Engineer: The target is the ectodysplasin-A receptor-associated adapter protein from Neognathae birds.

Target sequence: MVFTADLKKTCKENVTCSLCLFRAPTISDMLNDEDLLYTVRLKLDPCHPTVKNWRNLASKWGMTYDELCFLEQKPQSPTLEFLLRNSDRTVEQLIDLCKFYKRIDVVKVLLKWVEEEWPKRGNRTYQNDF

Starting nanobody, numbered sequentially along the chain: EVQLQASGGGLVQPGGSLRLSCAASGITLSTYSNSWYRQAPGKQREVVATIARLGGPLYQDSVEGRFTISRDMAKNTVYLQMNSLKPEDTAVYFCNADNILRLEDDYWGQGTQVTVSS

The two are predicted to dock like this:
């Protein structure tokens, strides 16, 4: 995974590291995991006077006030809309942003998924080239 | 052994500028997310700016447009250029290198004092 930059230092030279075979997950990859998405939405959708949520994340990634107001009026989940609009970004970028806003509870969920669930997709051994 | 050495603090008048430096040894900074934090007396340490490993910089709203975080990969050093300094910027500033892919796998420099007063 791209997350293995320090591991690359141990894997460089003439050794192919299995962790180096995994590409970095994007938000699009995250959206394909319904259990992860559900947990992240539950944590970022609520509005709380002292806790940053999807609005702060979206604003920092460039959504204007008018766009934020539009997303609040949409059905279901503004966090989902935020993630869909940023789906090309990496999960690492999302983790950085969540940590910046002190959302360590979200960071823990994302890190666990990156470490435990994402590699399982790369461990399927047939049709890797397709 | 990993060491982050922060420097460049000092006393400056309002409107002045300072450049903080954080030189790293024992790690390659570009493989980490690098941040500057600050802590004013009696307050909790807060993030000021972050330069992500794979993304552009993030700034706290109160410093955006005045502060610039940057990295010199050849010198393995992260910088914080602080312009248009205000008394509320007075704090001890700390640099941090965070392996964002693992919890509790980060490094901290010692603080450097920045004081903005007449």
């Amino acid at each position: 995974m791209v997350f293995t930059a320090d591991l690359k230092k141990t894997c460089k030279e003439n050794v192919t590291c299995s962790l180096c075979l995994f590409r970095a997950p994007t938000i699009s990859d995250m959206l394909n995991d319904e259990d992860l998405l559900y947990t992240v939405r539950l944590k970022l959708d609520p509005c709380h006077p002292t806790v940053k949520n999807w609005r702060n994340l979206a604003s920092k990634w460039g959504m204007t006030y008018d766009e934020l107001c539009f997303l609040e009026q949409k059905p279901q989940s503004p966090t989902l809309e935020f993630l869909l609009r940023n789906s090309d970004r990496t999960v690492e970028q999302l983790i950085d942003l969540c940590k910046f806003y002190k959302r360590i509870d979200v960071v823990k969920v994302l890190l666990k998924w990156v470490e435990e669930e994402w590699p399982k997709r790369g461990n399927r051994t047939y049709q890797n080239d397709f | 052994e990993v060491q982050l050495q922060a420097s460049g603090g000092g006393l400056v008048q309002p409107g002045g500028s300072l450049r903080l430096s954080c030189a790293a040894s024992g790690i390659t900074l570009s493989t980490y997310s690098n941040s500057w934090y600050r802590q004013a007396p009696g307050k909790q340490r807060e993030v000021v700016a972050t330069i992500a490993r794979l993304g552009g910089p993030l700034y706290q709203d109160s410093v955006e447009g005045r502060f610039t975080i940057s990295r010199d990969m050849a010198k393995n050093t992260v910088y914080l250029q602080m312009n248009s300094l205000k008394p509320e910027d007075t704090a001890v500033y700390f640099c941090n290198a965070d392996n964002i892919l693992r919890l509790e796998d980060d490094y901290w420099g010692q603080g450097t004092q920045v004081t903005v007063s007449s």

Analyst: Every structure and outcome here is a model's prediction, plausible but untested by measurement.

Engineer: The first trial mutates the binder with R53N in CDR2 and L103M in CDR3. What happens?

Analyst: It ranks far lower than the starting design, with no reliable pose. Binder Arg53 originally forms a salt bridge with target Glu92, and Leu103 packs against target Lys108 and Leu111. Neutral asparagine cannot keep that charge pairing, though the more flexible methionine may share the blame.

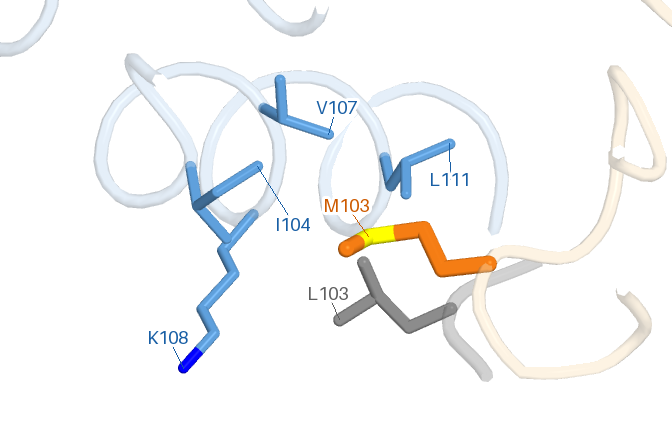
L103M, overlaid on the earlier pose near target Lys108 and Leu111, with the old side chain gray, the new one orange and target residues blue. Only one of the repeated predictions is pictured each time, with dashes for its possible hydrogen bonds; the discussion ignores those that don't recur across predictions.

Engineer: What about L54P and Y59F in CDR2, with L103I?

Analyst: This also ranks far lower, and the model cannot place it confidently. Binder Leu54 and Tyr59 make backbone hydrogen bonds to target Gln93 and Lys60, respectively. Proline restricts the backbone and lacks an amide hydrogen, so it could disturb CDR2, but its effect is not isolated.

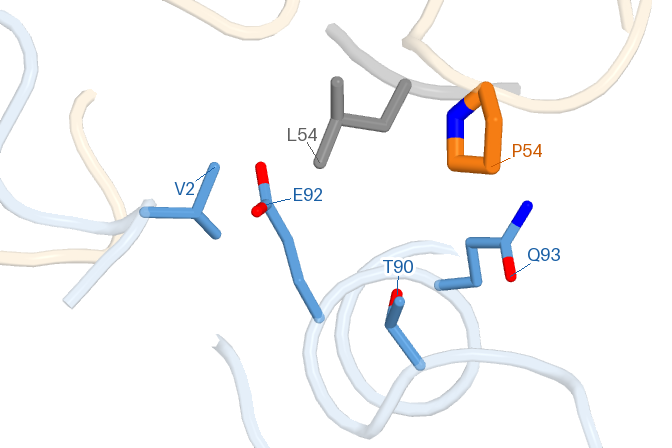
L54P, overlaid on the earlier pose near target Glu92 and Gln93.

Engineer: And Y32H in CDR1, R53Y, and N99G in CDR3?

Analyst: The variant ranks far below the incumbent, without a dependable pose. Binder Tyr32 and Asn99 have no steady target contact, so the clearest loss is the positive charge facing target Glu92. Glycine might also loosen CDR3.

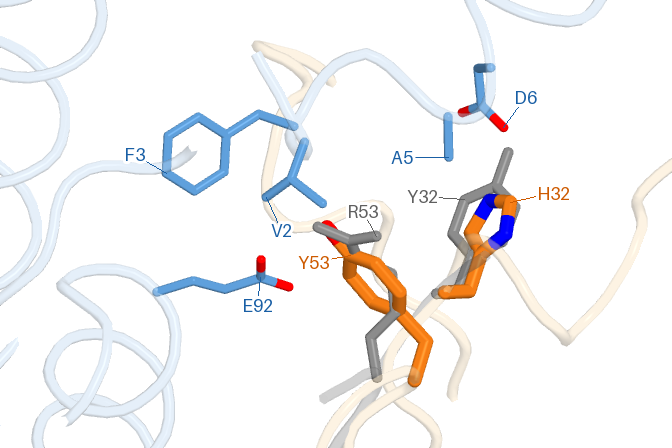
R53Y and Y32H, overlaid on the earlier pose near target Phe3, Asp6 and Glu92.

Engineer: How do L54T, G55A and L58R in CDR2 fare with L103I?

Analyst: They rank far lower, leaving the binding mode uncertain. In the incumbent, binder Leu58 lies against target Lys60, Leu97 and Phe100. Arginine would bring charge to a largely hydrophobic patch beside a lysine, a plausible mismatch, although the other mutations could contribute.

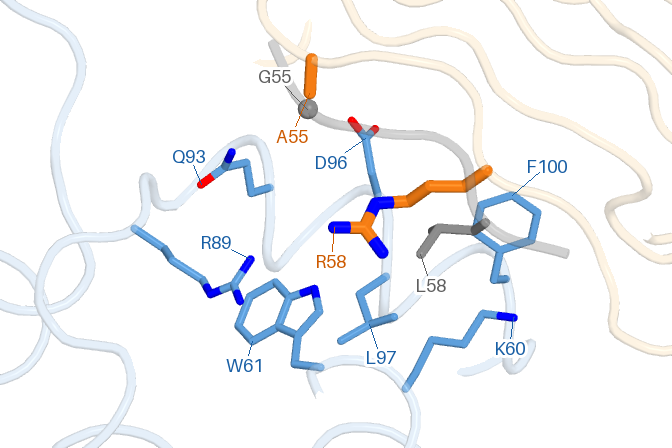
L58R and G55A, with target Lys60, Gln93, Leu97 and Phe100.

Engineer: Next come A52I and L54A in CDR2, and I100T in CDR3.

Analyst: That combination ranks higher and becomes the incumbent. Binder Ile52 packs against target Asp96, which alanine only grazes. Ala54 gives up leucine's packing on target Glu92 but retains the backbone bond to Gln93. Binder Thr100 keeps isoleucine's contacts with target Glu92 and Asp96, reaches Ile95, and hydrogen-bonds to Asp96 and, through a backbone bond, Lys99. Its hydroxyl seems well suited to this acidic surface.

Elsewhere, binder Thr50 meets target Phe100 and binder Asn99 gains a backbone bond to target Lys99, while binder Asp98 comes close to the like-charged target Asp96. The credit belongs to the whole set.

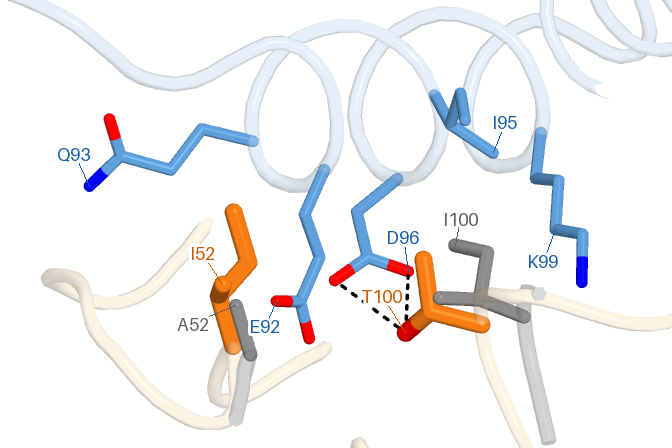
I100T and A52I, with target Glu92, Ile95, Asp96 and Lys99.

Engineer: From that incumbent, what do T50V in CDR2, R53K and L103Y do?

Analyst: The design ranks far lower and has no trustworthy pose. Valine removes a hydroxyl from the binder residue touching target Phe100, lysine shortens the reach toward target Glu92, and tyrosine adds bulk by target Lys108 and Leu111. The old contacts do not identify a culprit.

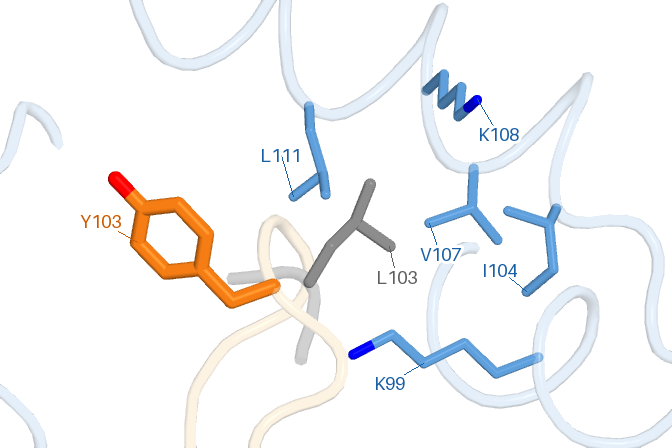
L103Y, overlaid on the earlier pose near target Ile104, Lys108 and Leu111.

Engineer: Suppose the mutations are T31S in CDR1, A54L and N99T.

Analyst: Then it ranks far lower, with its placement unresolved. Binder Thr31 touches target Lys9, while Ala54 and Asn99 make backbone bonds. Leu54 is already accommodated in the starting design, so branched threonine reshaping CDR3 is one possibility, but the contacts leave the drop unexplained.

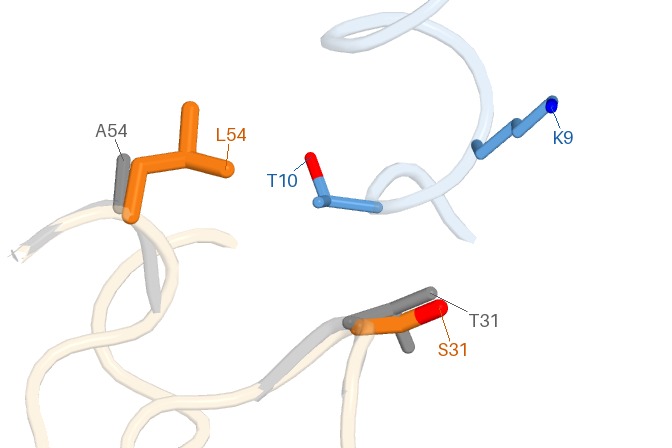
A54L and T31S, overlaid on the earlier pose near target Lys9 and Thr10.

Engineer: What about T31R with L58F?

Analyst: The pair ranks far lower and yields no convincing complex. Binder Arg31 would put a positive charge near target Lys9, and a rigid ring at binder position 58 might crowd target Leu97 and Phe100. Either could be responsible.

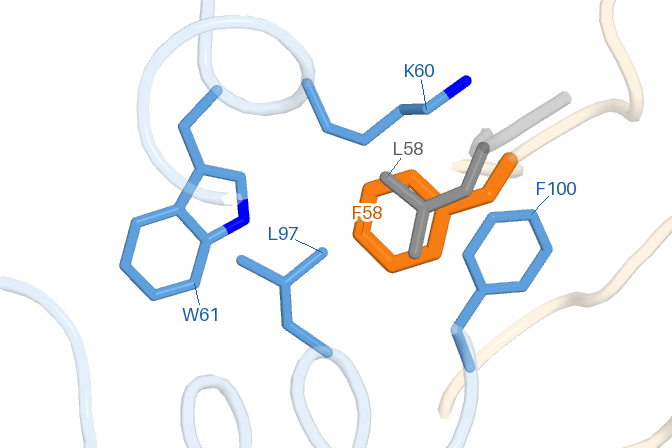
L58F, with target Lys60, Trp61, Leu97 and Phe100.

Engineer: Now I52R, with L101F, L103V and Y107L in CDR3?

Analyst: This one ranks lower. Binder Arg52 still packs against target Asp96, without a salt bridge. Phe101 trades leucine's contact with target Leu19 for Phe3, Glu92, Ile95 and Leu111. Shorter Val103 keeps target Lys108 but loses Leu111, which may be part of the cost. Binder position 107 makes no steady contact either way.

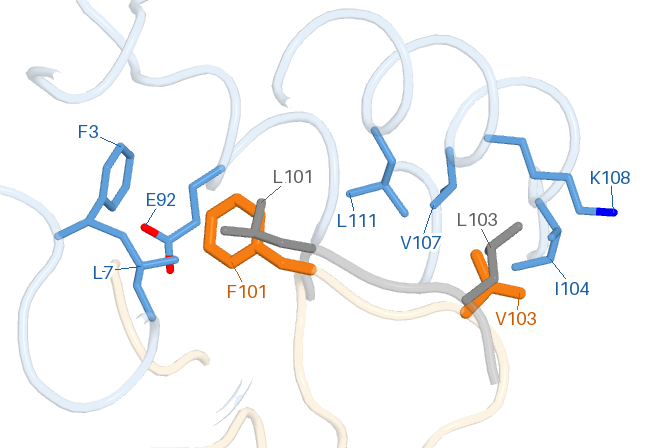
L101F and L103V, with target Phe3, Glu92, Lys108 and Leu111.

Engineer: How does L58V do alongside Y59W?

Analyst: It ranks far below the incumbent, and no pose is reliable. Valine may be too short to cover target Leu97 and Phe100 as binder Leu58 does. Bulky tryptophan could also shift the backbone that bonds to target Lys60.

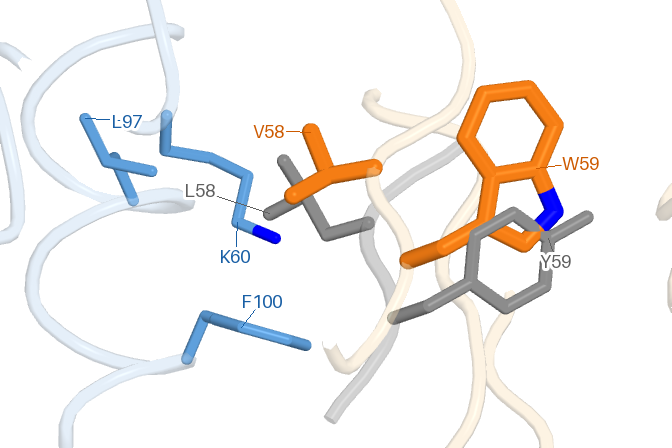
L58V and Y59W, with target Lys60, Leu97 and Phe100.

Engineer: And T31F, R53K and L101F together?

Analyst: They rank about level, so the incumbent stays. Binder Phe31 leaves target Lys9 and only brushes Thr10. Lys53 preserves the salt bridge with target Glu92, suggesting that either positive residue can serve. Phe101 moves from target Leu19 to Glu92, Ile95 and Leu111, and binder Leu103 adds target Ile104, with no net benefit.

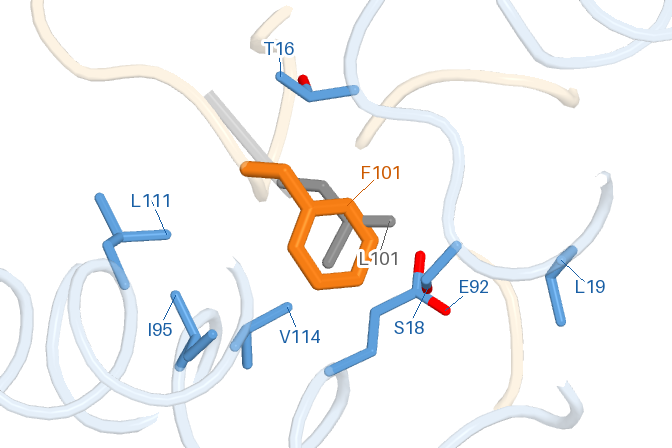
L101F, with target Leu19, Glu92, Ile95 and Leu111.

Engineer: What follows from T31V and T100R?

Analyst: The variant ranks far lower, and the model finds no firm placement. Binder Thr100 nestles among target Glu92, Ile95, Asp96 and Lys99. Despite the nearby acids, arginine may be too long for that space. Val31 also removes a hydroxyl near target Lys9.

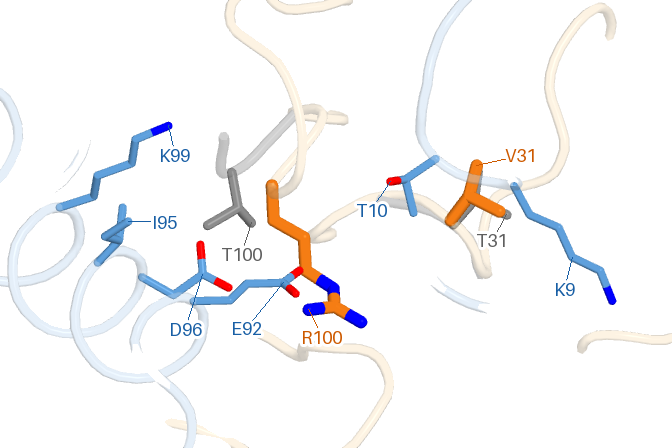
T100R and T31V, overlaid on the earlier pose near target Lys9, Glu92, Asp96 and Lys99.

Engineer: Take S33E in CDR1, Y59H, and D98V and T100L in CDR3.

Analyst: These rank far lower, again without a credible pose. Binder Ser33 and Thr100 both hydrogen-bond to target Asp96; glutamate would likely repel it, and leucine has no hydroxyl to offer. Valine also removes binder Asp98's salt bridge with target Lys99. His59 adds another unknown.

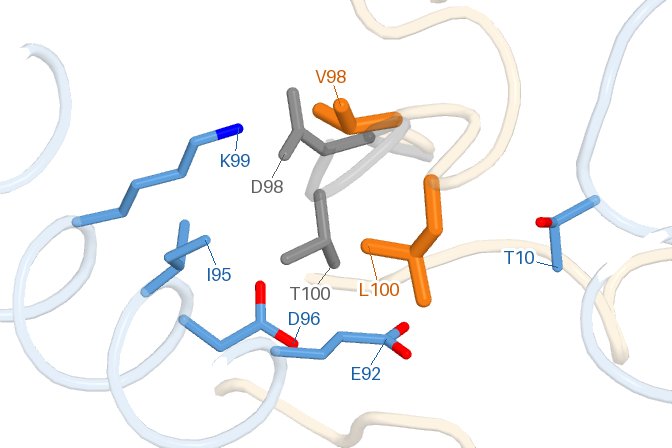
T100L and D98V, overlaid on the earlier pose near target Ile95, Asp96 and Lys99.

Engineer: What about T31S, A54N, L58M, and R102K in CDR3?

Analyst: The set ranks higher and is carried forward. Binder Met58 covers target Lys60, Leu97 and Phe100, as leucine does. Asn54 and Lys102 keep their predecessors' backbone bonds to target Gln93 and Lys99. Ser31 loses target Lys9, and binder Ser33 loses its bond to target Asp96. Flexible methionine may fit better, but the contacts do not explain the gain.

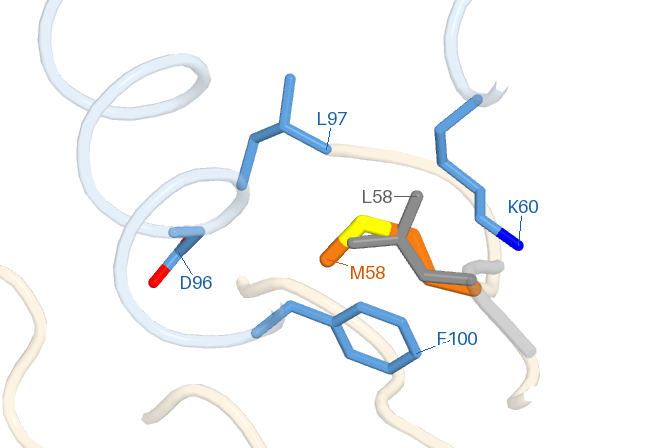
L58M, with target Lys60, Leu97 and Phe100.

Engineer: On that background, how do L101W and L103Y compare?

Analyst: They rank lower. In this incumbent, binder Leu101 touches target Glu92 and Leu111. Tryptophan keeps Glu92 and spreads over Val15, Leu19, Ile95 and Val114, but leaves Leu111. Binder Tyr103 retains target Lys108 and likewise leaves Leu111, for Ile104. Binder Ser33 regains its bond to target Asp96, yet uncovering hydrophobic Leu111 may outweigh these additions.

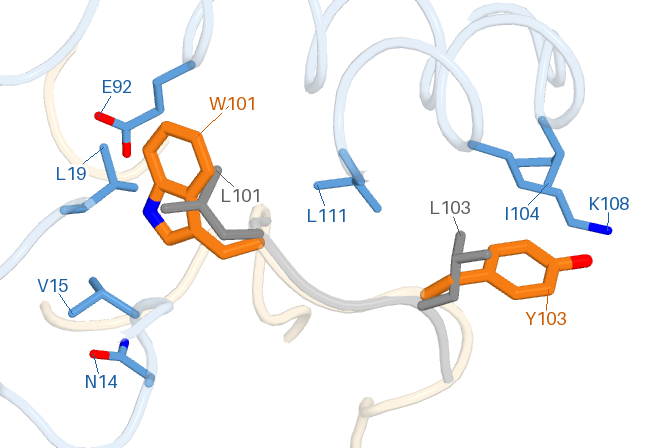
L101W and L103Y, with target Val15, Leu19, Ile104, Lys108 and Leu111.

Engineer: And I52N, M58N and T100K?

Analyst: That design ranks far lower and cannot be docked with confidence. Binder Ile52 packs on target Gln93 and Asp96, and Met58 on the patch around target Phe100; asparagine offers little nonpolar surface at either site. Lysine also replaces the compact threonine bonded to target Asp96 with a long chain.

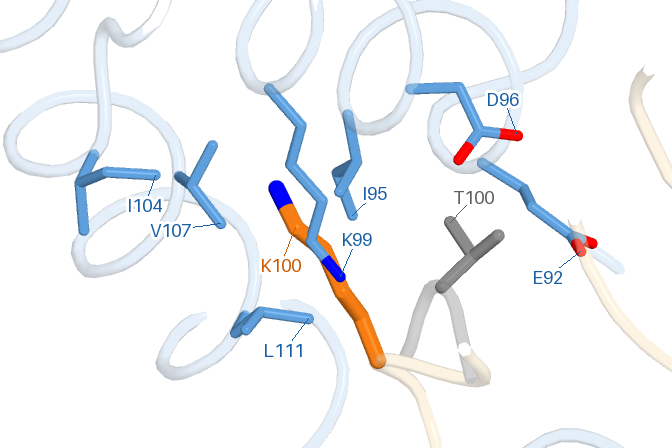
T100K, overlaid on the earlier pose near target Glu92, Ile95, Asp96 and Lys99.

Engineer: What happens with D98N and L103I?

Analyst: The pair ranks lower. Binder Asn98 removes the like-charge encounter with target Asp96, and binder Ser33 bonds to that aspartate again. However, the salt bridge with target Lys99 becomes a hydrogen bond, and binder Asn99 and Lys102 lose their backbone bonds to that lysine. Ile103 holds target Leu111 but drops Lys108. The looser hold on target Lys99 is a plausible cause.

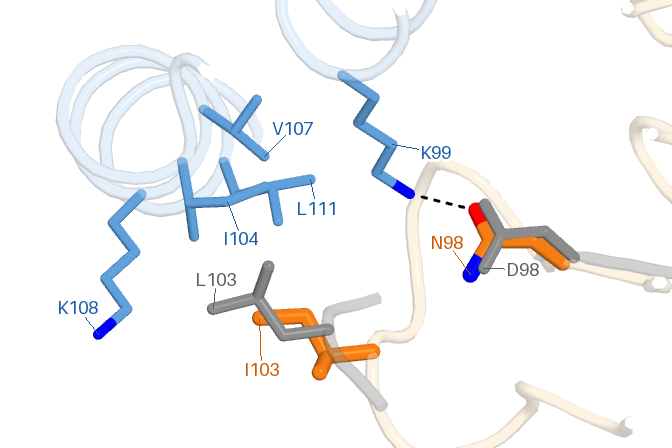
L103I and D98N, with target Lys99, Lys108 and Leu111.

Engineer: How about S33T with L101F?

Analyst: It ranks higher and takes over as the incumbent. Binder Thr33 both packs against and hydrogen-bonds to target Asp96, with which serine has only glancing contact. Phe101 keeps target Glu92 and Leu111 and adds Ile95 and Val114. Both look useful, though Phe101 also appears in a lower-ranked and a level variant, so it cannot take the credit alone.

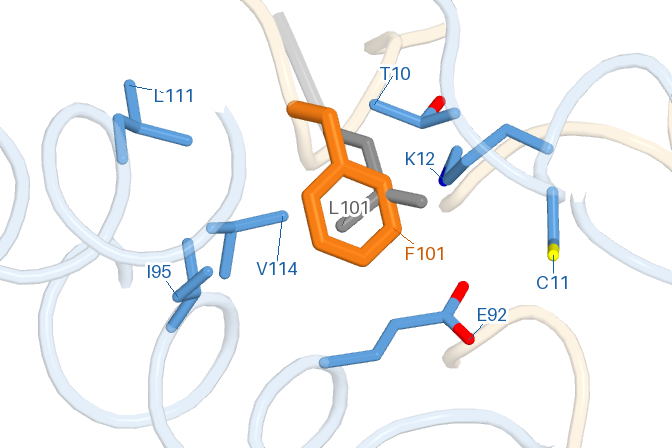
L101F, with target Glu92, Ile95, Leu111 and Val114.

Engineer: Which design is best overall?

Analyst: This incumbent, which ranks far higher than the start and has a confidently predicted interface. It carries T31S, S33T, A52I, A54N, L58M, I100T, L101F and R102K.

Final sequence: EVQLQASGGGLVQPGGSLRLSCAASGITLSSYTNSWYRQAPGKQREVVATIIRNGGPMYQDSVEGRFTISRDMAKNTVYLQMNSLKPEDTAVYFCNADNTFKLEDDYWGQGTQVTVSS

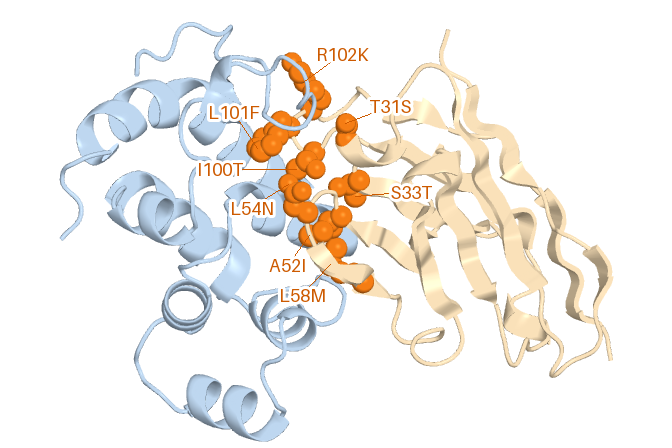
The final complex, with the target pale blue, the binder pale orange and side chains that differ from the start as orange spheres.

Engineer: So what does this target want from a binder?

Analyst: The predictions favor a close fit along the target helix running from Glu92 to Phe100. Target Asp96 suits small hydroxyl side chains at binder positions 33 and 100, with isoleucine packing from 52. Charge pairs flank it: binder Arg53, or possibly lysine, meets target Glu92, and binder Asp98 meets target Lys99, which also takes backbone bonds from CDR3. Binder framework residues Asp61 and Glu64 pair with target Lys60, supported by a backbone bond from binder Tyr59.

For packing, the predictions favor methionine or leucine at binder position 58 against target Leu97 and Phe100, with binder Val47 and Thr50 also covering that ring. Binder Phe101 spans target Ile95, Leu111 and Val114, while binder Leu103 holds both Lys108 and Leu111 on the target.

Because the mutations come in groups, the warnings are inferences. The predictions disfavor removing the charge at binder positions 53 or 98, long side chains at 100, an acid at 33, and polar, short or aromatic replacements at 58. Every variant replacing binder Leu103 ranks lower, and extra bulk that leaves target Leu111 uncovered appears to be a poor trade.